# Fitting a minibinder to bacterial S23 ribosomal protein

This site on the bacterial S23 ribosomal protein posed a mixed chemical problem. Its helices placed small alanines and glycines beside aromatic rings and charged side chains, so a binder had to cover uneven nonpolar ground while satisfying polar groups that would otherwise face water.

Target sequence: MNGGYAQLSVWQKARILATSIYRHTQHFPIDERFGLQSQIRRSAVSIASNIAEGCGRSSAKDFIRFIRIARGSLAELETQTHIASDLQYLTSEQVTDIIRQSEEINRMLAGLIKSQKNNISNQITVND

Starting 64-residue minibinder: MTKKEKKERNELLIKAEVMADYATNLAASLVRNGGLGDPKALQFVKEFRQEAKQYAKQAKKLEQ

Folding the sequences together gives this model.
Amino acid sequence: MNGGYAQLSVWQKARILATSIYRHTQHFPIDERFGLQSQIRRSAVSIASNIAEGCGRSSAKDFIRFIRIARGSLAELETQTHIASDLQYLTSEQVTDIIRQSEEINRMLAGLIKSQKNNISNQITVND
Amino acid sequence: MTKKEKKERNELLIKAEVMADYATNLAASLVRNGGLGDPKALQFVKEFRQEAKQYAKQAKKLEQ
């Protein structure tokens, strides 16, 4: 049960969020294909990709670094979602659902950072 | 295809695209950040690619 990316609940939620983003953006105007559509999809994919990259690294410092990058991608996604809402490309229900998922993932990532920082502090305290 | 089958096919194609984009993005990041010597991270790229292929294969079965 423990092992690989499938162990991380947050990874699975990030996959669900990215799938939702691709689905919700299918109907964006063609003028946005290389603009907002491309940008929001890239932000969504970066969340999960950075979580996976952190999990593939051997040190807690690298893990935390990539989790922080994933949180930056969440902030980007949220901004892009609000822009899409302002442009009426997304319904208010779609925006609410995306933001709810984003906030849940962000809380989980914050917890992972805190847990790993505690591990680093314990290692420093115990002399190399 | 029925309306339900067309919707299911579209969902499978979305999932295939998402997983392929995960693999590409992770591989590019490993090149940039010097992670190519980490066998666990490279294994994730391979797993994402395989999952993308499986979703695409399932979608193709619905096309007749």
């Amino acid at each position: 049960m423990n092992g690989g990316y499938a162990q991380l609940s947050v990874w699975q939620k990030a996959r669900i969020l990215a799938t939702s983003i691709y689905r919700h953006t299918q109907h964006f105007p063609i003028d946005e294909r290389f603009g907002l559509q491309s940008q929001i999809r890239r932000s969504a994919v970066s969340i999960a990709s950075n979580i996976a990259e952190g999990c593939g690294r051997s040190s807690a410092k690298d893990f935390i670094r990539f989790i922080r990058i994933a949180r930056g991608s969440l902030a980007e996604l949220e901004t892009q979602t609000h822009i899409a809402s302002d442009l009426q490309y997304l319904t208010s229900e779609q925006v609410t659902d995306i933001i709810r998922q984003s906030e849940e993932i962000n809380r989980m990532l914050a917890g992972l950072i805190k847990s790993q920082k505690n591990n680093i502090s314990n290692q420093i305290t115990v002399n190399d | 295809m029925t309306k339900k089958e067309k919707k299911e096919r579209n969902e499978l194609l979305i999932k295939a695209e998402v997983m392929a984009d995960y693999a590409t993005n992770l591989a590019a990041s490993l090149v940039r950040n010097g992670g190519l010597g980490d066998p666990k991270a490279l294994q994730f790229v391979k797993e994402f690619r395989q999952e993308a292929k499986q979703y695409a294969k399932q979608a193709k079965k619905l096309e007749q």

All structures and binding outcomes here were computed, and none was measured. Each mutant carried two changes to the binder, made on the running best and kept only if the prediction improved.

## 1. Asp21→Glu and Phe44→Thr

Binder Asp21 hydrogen-bonded to target Tyr22 and touched Val45, while binder Phe44 covered target Tyr5, Ala52, Cys55 and Gly56. The complex bearing both changes was predicted to be far looser than with the starting design. No reliable arrangement emerged, so contacts could not explain the loss.

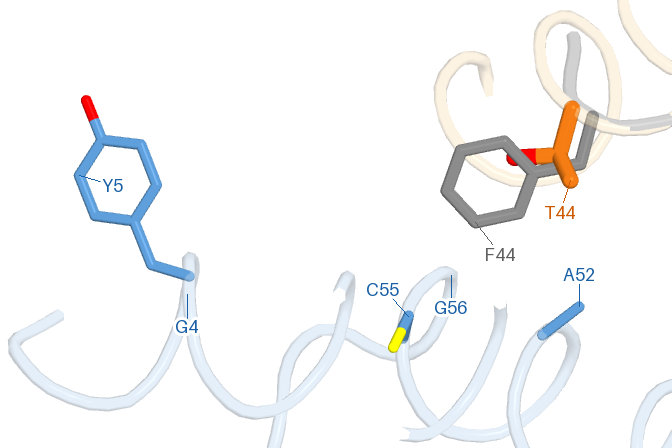
Phe44→Thr near target Tyr5, Ala52 and Gly56, with the old side chain gray, the new one orange and target residues blue. Only one of the repeated predictions is pictured each time, with dashes for its possible hydrogen bonds; the discussion ignores those that don't recur across predictions.

## 2. Leu26→Glu and Glu47→Tyr

Binder Leu26 rested against target Glu53, and binder Glu47 grazed target Tyr5. The takeaway was that predicted binding deteriorated sharply. The binder could not be placed with confidence, though repulsion between the new glutamate and target Glu53 was one possible cause.

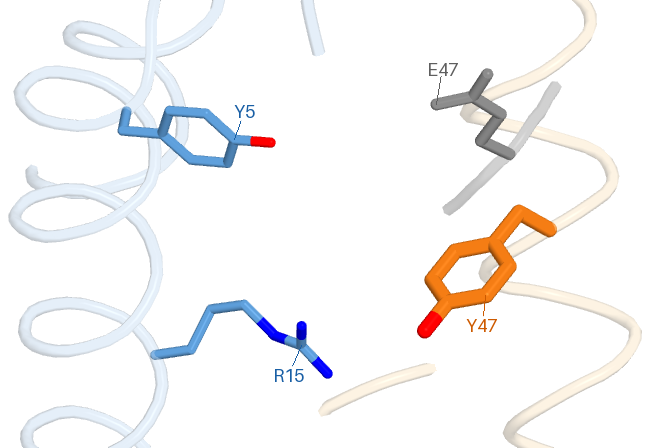
Glu47→Tyr with target Tyr5 and Arg15.

## 3. Glu5→Asp and Ala41→Leu

Neither Glu5, in the binder's first helix, nor Ala41, in its second, touched the target consistently. Modelled in complex, this mutant was seemingly a much stronger binder, and it became the running best. Leu41 reached target Glu53, Gly56 and Arg57, and the backbone of binder Gly34 hydrogen-bonded to that arginine. Asp5 remained unengaged, so leucine filling empty space was the likelier explanation, although it was not tested alone.

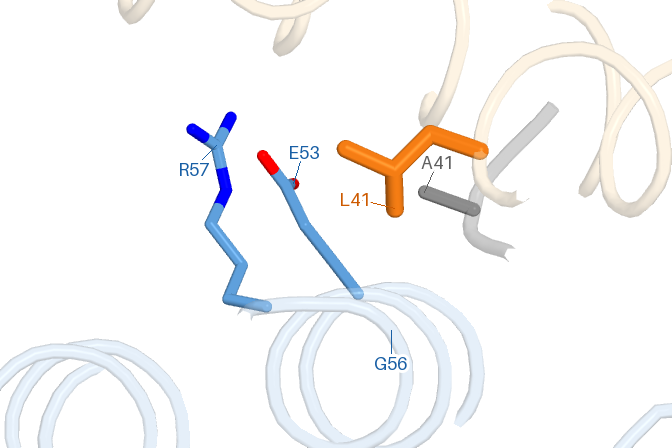
Ala41→Leu with target Glu53, Gly56 and Arg57.

## 4. Glu11→Ser and Leu41→Val

Binder Glu11 formed a salt bridge with target Arg23, and binder Leu41 lay across target Glu53, Gly56 and Arg57. The computed complex was likely far looser than with the running best. Ser11 lost the bridge, and Val41 reached only target Gly56. Both side chains were probably too short, and serine also lacked the complementary charge.

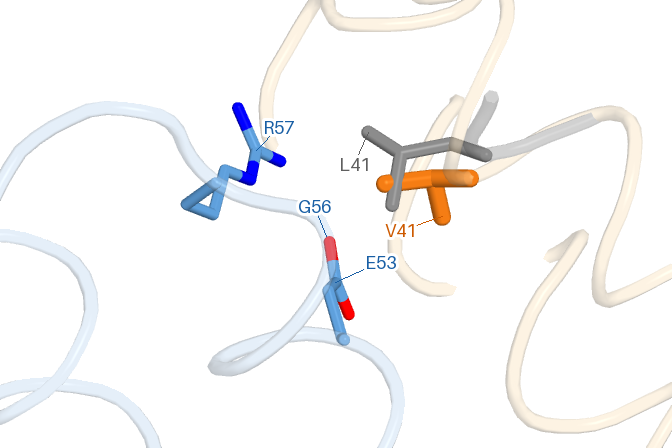
Leu41→Val with target Glu53, Gly56 and Arg57.

## 5. Phe44→Leu and Glu51→Asp

Binder Phe44 contacted target Gly3, Tyr5, Ala52 and Gly56, while binder Glu51 paired with target Arg15. Here, predicted binding deteriorated greatly. Leu44 only brushed target Ala52, Asp51 lost the salt bridge, and binder Tyr22 left target Trp11 and Ala18. The accumulated losses may have mattered more than any single one.

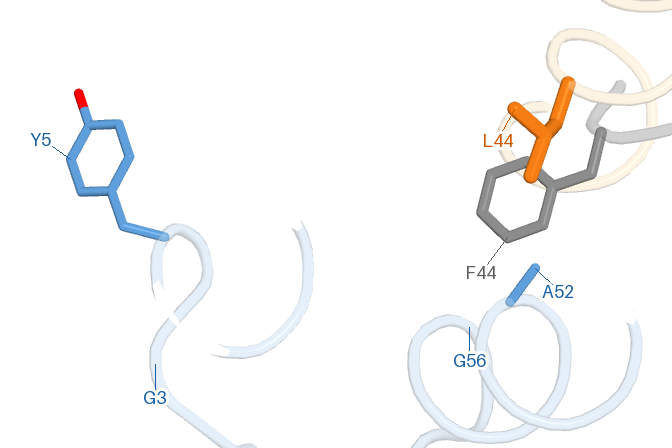
Phe44→Leu with target Gly3, Tyr5, Ala52 and Gly56.

## 6. Glu11→Lys and Leu26→Phe

Binder Glu11 paired with target Arg23, and binder Leu26 touched target Glu53. The modelled mutant appeared to bind much more weakly. Phe26 spread over target Ser49, Ala52 and Glu53, but binder Leu41 lost that glutamate and Lys11 found no partner. Reversing the charge beside an arginine probably hurt, and the ring may have crowded its neighbours.

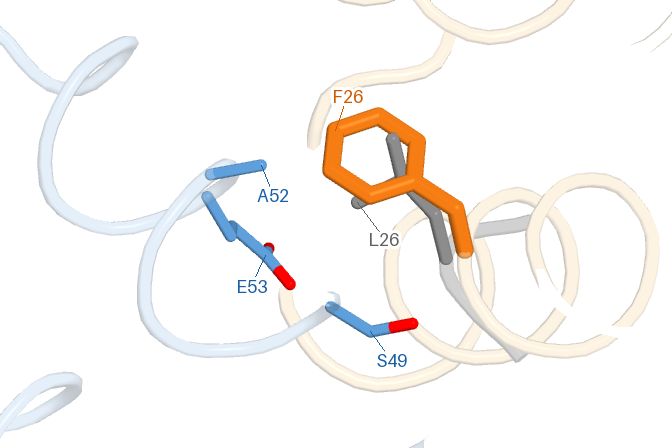
Leu26→Phe with target Ser49, Ala52 and Glu53.

## 7. Leu30→Pro and Phe48→Asn

Binder Leu30 skimmed target Glu53 and Arg57, while binder Phe48 nestled against target Tyr5, Trp11 and Ala52. The resulting complex was expected to be far looser. Pro30 made no lasting contact, and Asn48 merely grazed target Trp11 and Arg15. Proline, lacking a backbone hydrogen-bond donor, may have disturbed the first helix, while polar asparagine probably covered the aromatic patch poorly.

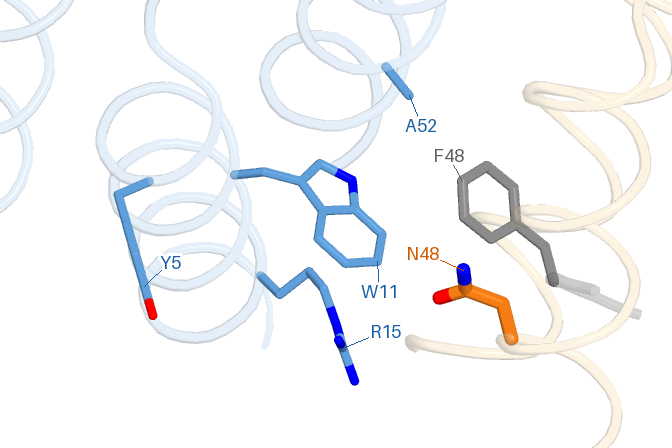
Phe48→Asn with target Tyr5, Trp11, Arg15 and Ala52.

## 8. Glu11→Asp and Glu17→Gln

Binder Glu11 and Glu17 formed salt bridges with target Arg23 and Arg41, respectively, and Glu17 also touched target Tyr22. The upshot was that predicted binding held steady, so neither change was kept. Asp11 preserved its bridge, whereas Gln17 retained only the tyrosine contact. This suggested that the charge at binder position 17 was dispensable.

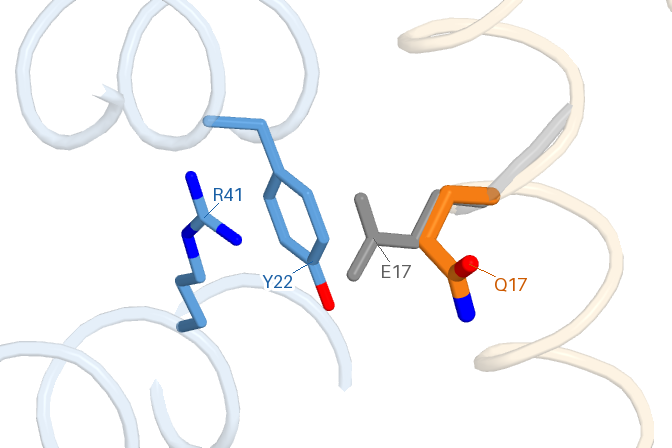
Glu17→Gln with target Tyr22 and Arg41.

## 9. Asn10→Ser and Val18→Tyr

Binder Asn10 hydrogen-bonded to target Gln26, and binder Val18 sat against target Ala18 and Tyr22. As modelled, this mutant seemed a far weaker binder. It adopted no dependable position, leaving the cause uncertain, although tyrosine may have been too large for the valine's space.

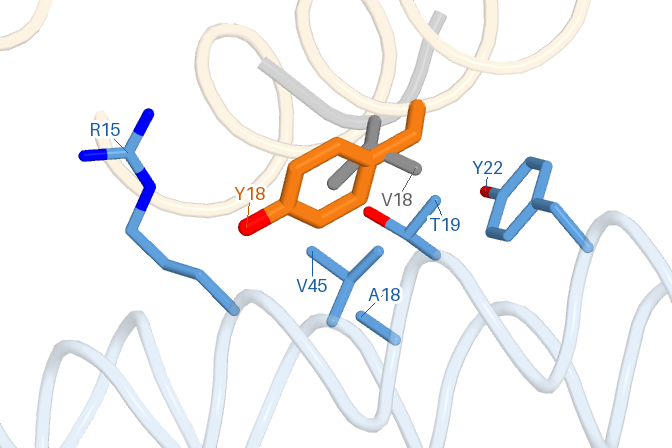
Val18→Tyr with target Ala18, Thr19 and Tyr22.

## 10. Asp21→Glu and Leu30→Arg

Binder Asp21 engaged target Tyr22 and Val45, while binder Leu30 lightly touched target Glu53 and Arg57. The predicted complex was much looser than with the running best. Glu21 kept the valine contact but lost the hydrogen bond to the tyrosine, and Arg30 formed no salt bridge with target Glu53. Both mutants containing Glu21 fared badly, suggesting that its extra methylene misplaced the carboxylate, though neither isolated it.

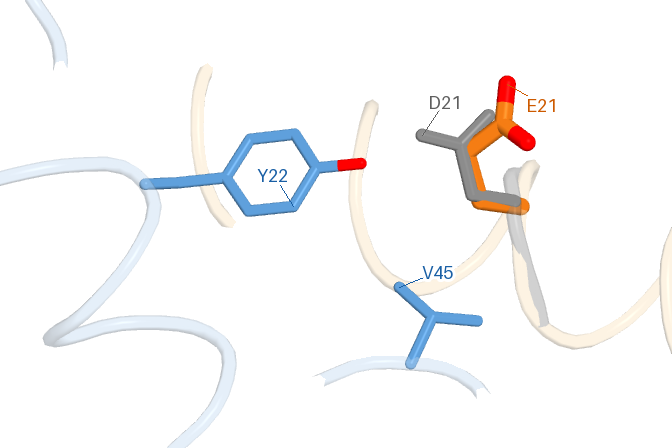
Asp21→Glu with target Tyr22 and Val45.

## 11. Tyr22→Ile and Gly35→Ala

The binder's own Tyr22 contacted target Trp11, Arg15, Ala18, Val45 and Ala48, while its loop residue Gly35 had no regular partner. Predicted binding improved, and this mutant became the running best. Ile22 fitted against target Val45, Ala48 and Ser49, binder Met19 gained target Trp11, and Ala35 brushed target Arg57. The compact isoleucine may have let the helices settle together better, but the alanine's share could not be separated.

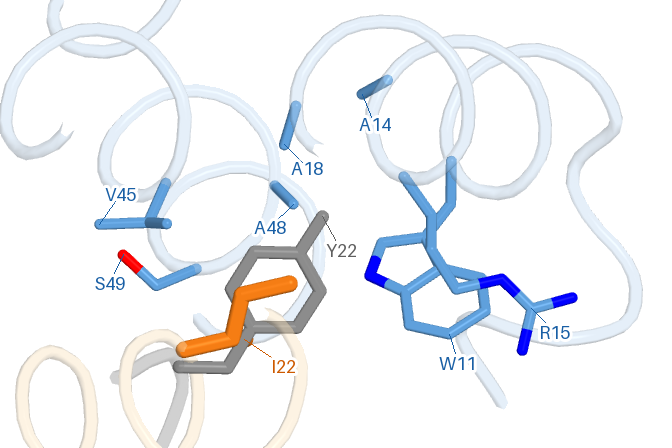
Binder Tyr22→Ile with target Trp11, Val45, Ala48 and Ser49.

## 12. Val18→Ile and Asp38→Glu

Binder Val18 met target Ala18 and Tyr22, and Asp38, in the binder's loop, grazed target Gly56. The modelled mutant was seemingly a weaker binder. Ile18 added target Thr19, Glu38 made no stable contact, and binder Glu17 lost its bridge to target Arg41. The extra bulk possibly nudged the helix, but the contacts gave no clear explanation.

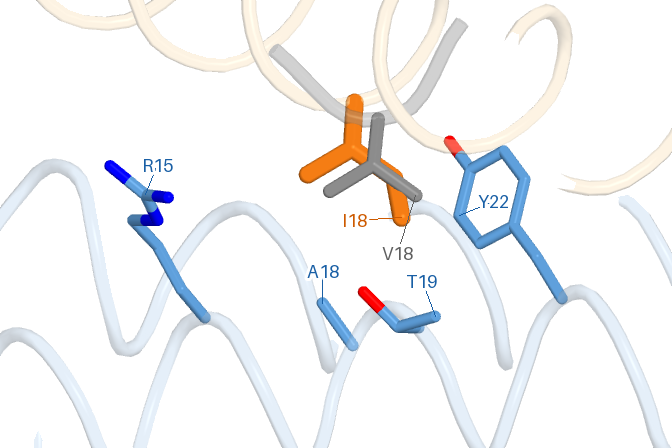
Val18→Ile with target Ala18, Thr19 and Tyr22.

## 13. Asn25→Asp and Ala35→Lys

Binder Asn25 hydrogen-bonded to target Ser49, and binder Ala35 just reached target Arg57. The computed complex was about as tight as with the running best, which stayed in place. Asp25 kept the hydrogen bond and added target Val45, while Lys35 lay against the arginine. Repulsion between those two positive charges may have cancelled the added packing.

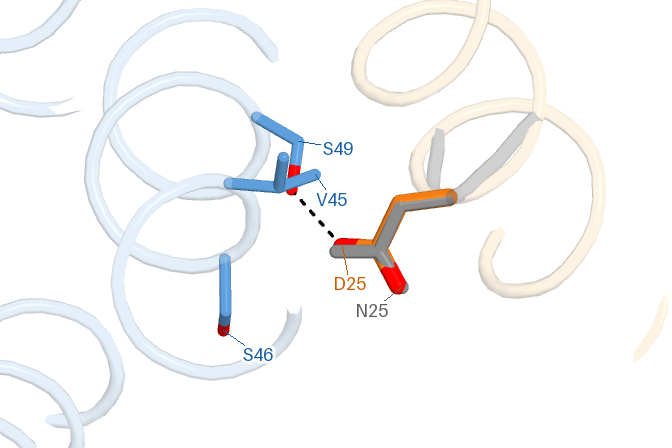
Asn25→Asp with target Val45, Ser46 and Ser49.

## 14. Glu11→Ile and Phe44→Ala

Binder Glu11 bridged to target Arg23, and binder Phe44 covered target Tyr5, Ala52 and Gly56. The takeaway for this pair was that predicted binding deteriorated. Ile11 disengaged, and Ala44 scarcely reached target Tyr5. Losing the charge pair, the nonpolar cover or both could have been responsible.

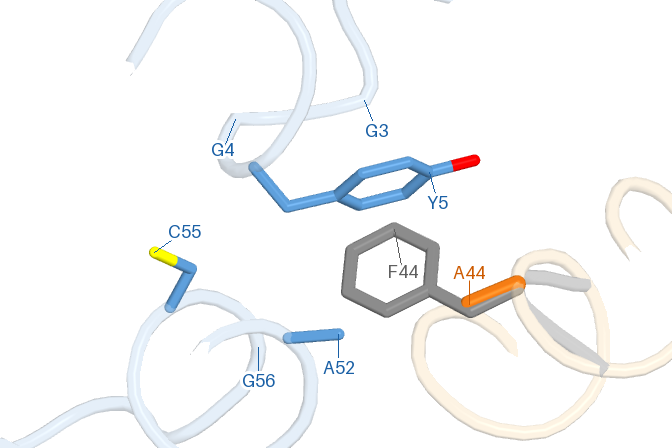
Phe44→Ala with target Tyr5, Ala52 and Gly56.

## 15. Leu26→Lys and Phe48→Trp

Binder Leu26 leaned on target Glu53, and binder Phe48 on target Tyr5, Trp11 and Ala52. In the modelled complex, the mutant looked like a far weaker binder. Lys26 touched target Ser49 and formed a salt bridge with Glu53, but binder Ser29 lost its hydrogen bond to that glutamate, and Trp48 lost target Tyr5. The new bridge perhaps failed to repay the cost of stripping water from lysine, and tryptophan may have fitted poorly.

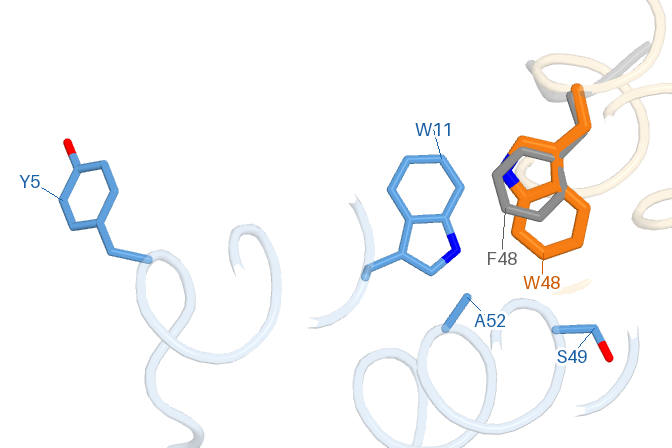
Phe48→Trp with target Tyr5, Trp11, Ser49 and Ala52.

## 16. Phe44→Leu and Glu47→Trp

Binder Phe44 lay over target Tyr5, Ala52 and Gly56, and binder Glu47 now hydrogen-bonded to that tyrosine. The complex was predicted to be about as tight as before, and neither change was kept. Leu44 only skimmed target Ala52, Trp47 found no partner, binder Phe48 lost target Tyr5, and binder Glu51 lost target Arg15. The contacts did not explain why so many losses were tolerated.

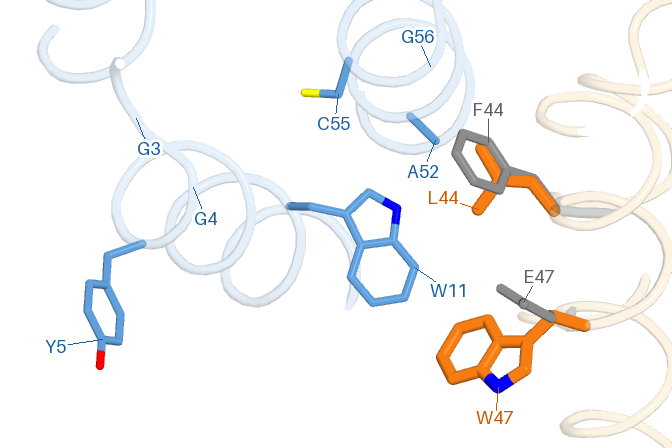
Phe44→Leu and Glu47→Trp with target Tyr5, Trp11, Ala52 and Gly56.

## 17. Ile22→Ala and Phe48→Leu

Binder Ile22 contacted target Val45, Ala48 and Ser49, while binder Phe48 met target Tyr5, Trp11 and Ala52. Expected binding deteriorated. Ala22 made only a backbone hydrogen bond to target Ser49, and Leu48 retained only target Trp11. Shrinking both side chains probably left the nonpolar centre underfilled.

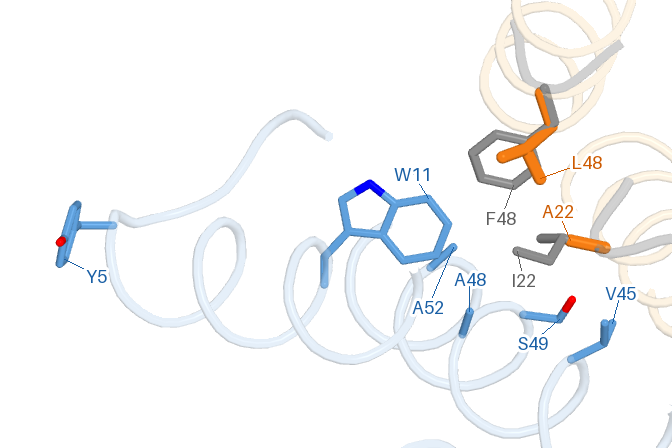
Ile22→Ala and Phe48→Leu with target Tyr5, Trp11, Val45 and Ser49.

## 18. Leu26→Met and Leu30→Asn

Binder Leu26 rested on target Glu53, which binder Leu30 only brushed. Modelled with the target, this mutant seemed a weaker binder. Met26 added target Ala52 and Asn30 stayed peripheral, while binder Phe44 and Glu47 lost target Tyr5, and binder Glu17 lost target Arg41. These distant losses hinted that the binder had shifted as a whole.

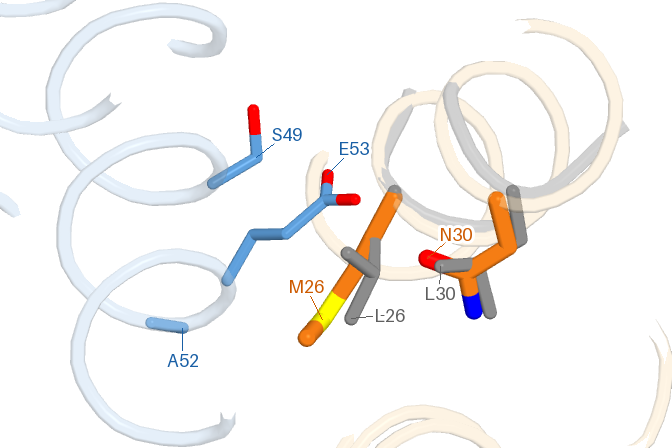
Leu26→Met and Leu30→Asn with target Ser49, Ala52 and Glu53.

## What the target wants from a binder

The overall best was mutant 11, carrying Glu5→Asp, Tyr22→Ile, Gly35→Ala and Ala41→Leu. Its interface was confidently modelled, and its predicted binding was far better than the starting design's.

Final sequence: MTKKDKKERNELLIKAEVMADIATNLAASLVRNGALGDPKLLQFVKEFRQEAKQYAKQAKKLEQ

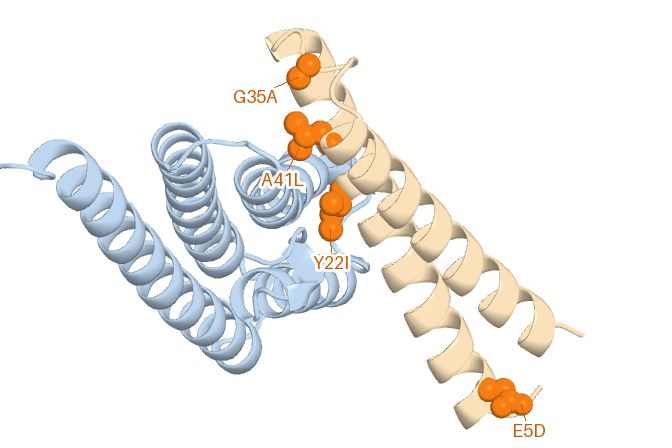
The final complex, with the target pale blue, the binder pale orange and side chains that differ from the start as orange spheres.

The predictions favored nonpolar binder side chains sized to their sites: Leu41 over target Glu53 and Gly56, Ile22 against target Val45, Ala48 and Ser49, and Phe48 among target Tyr5, Trp11 and Ala52. They also favored keeping binder Val18 and Leu26. Binder Phe44 added cover, although leucine was tolerated there in one pairing.

Among polar contacts, they favored an acid at binder position 11 facing target Arg23, the short Asp21 facing target Tyr22, and asparagine or aspartate at position 25 facing target Ser49.

They disfavored mutants that removed the acid at binder position 11, enlarged 18, lengthened 21, put charge or bulk at 26, put proline at 30, shortened 41 or replaced Phe48. Because changes always came in pairs, each single-position preference remained an inference.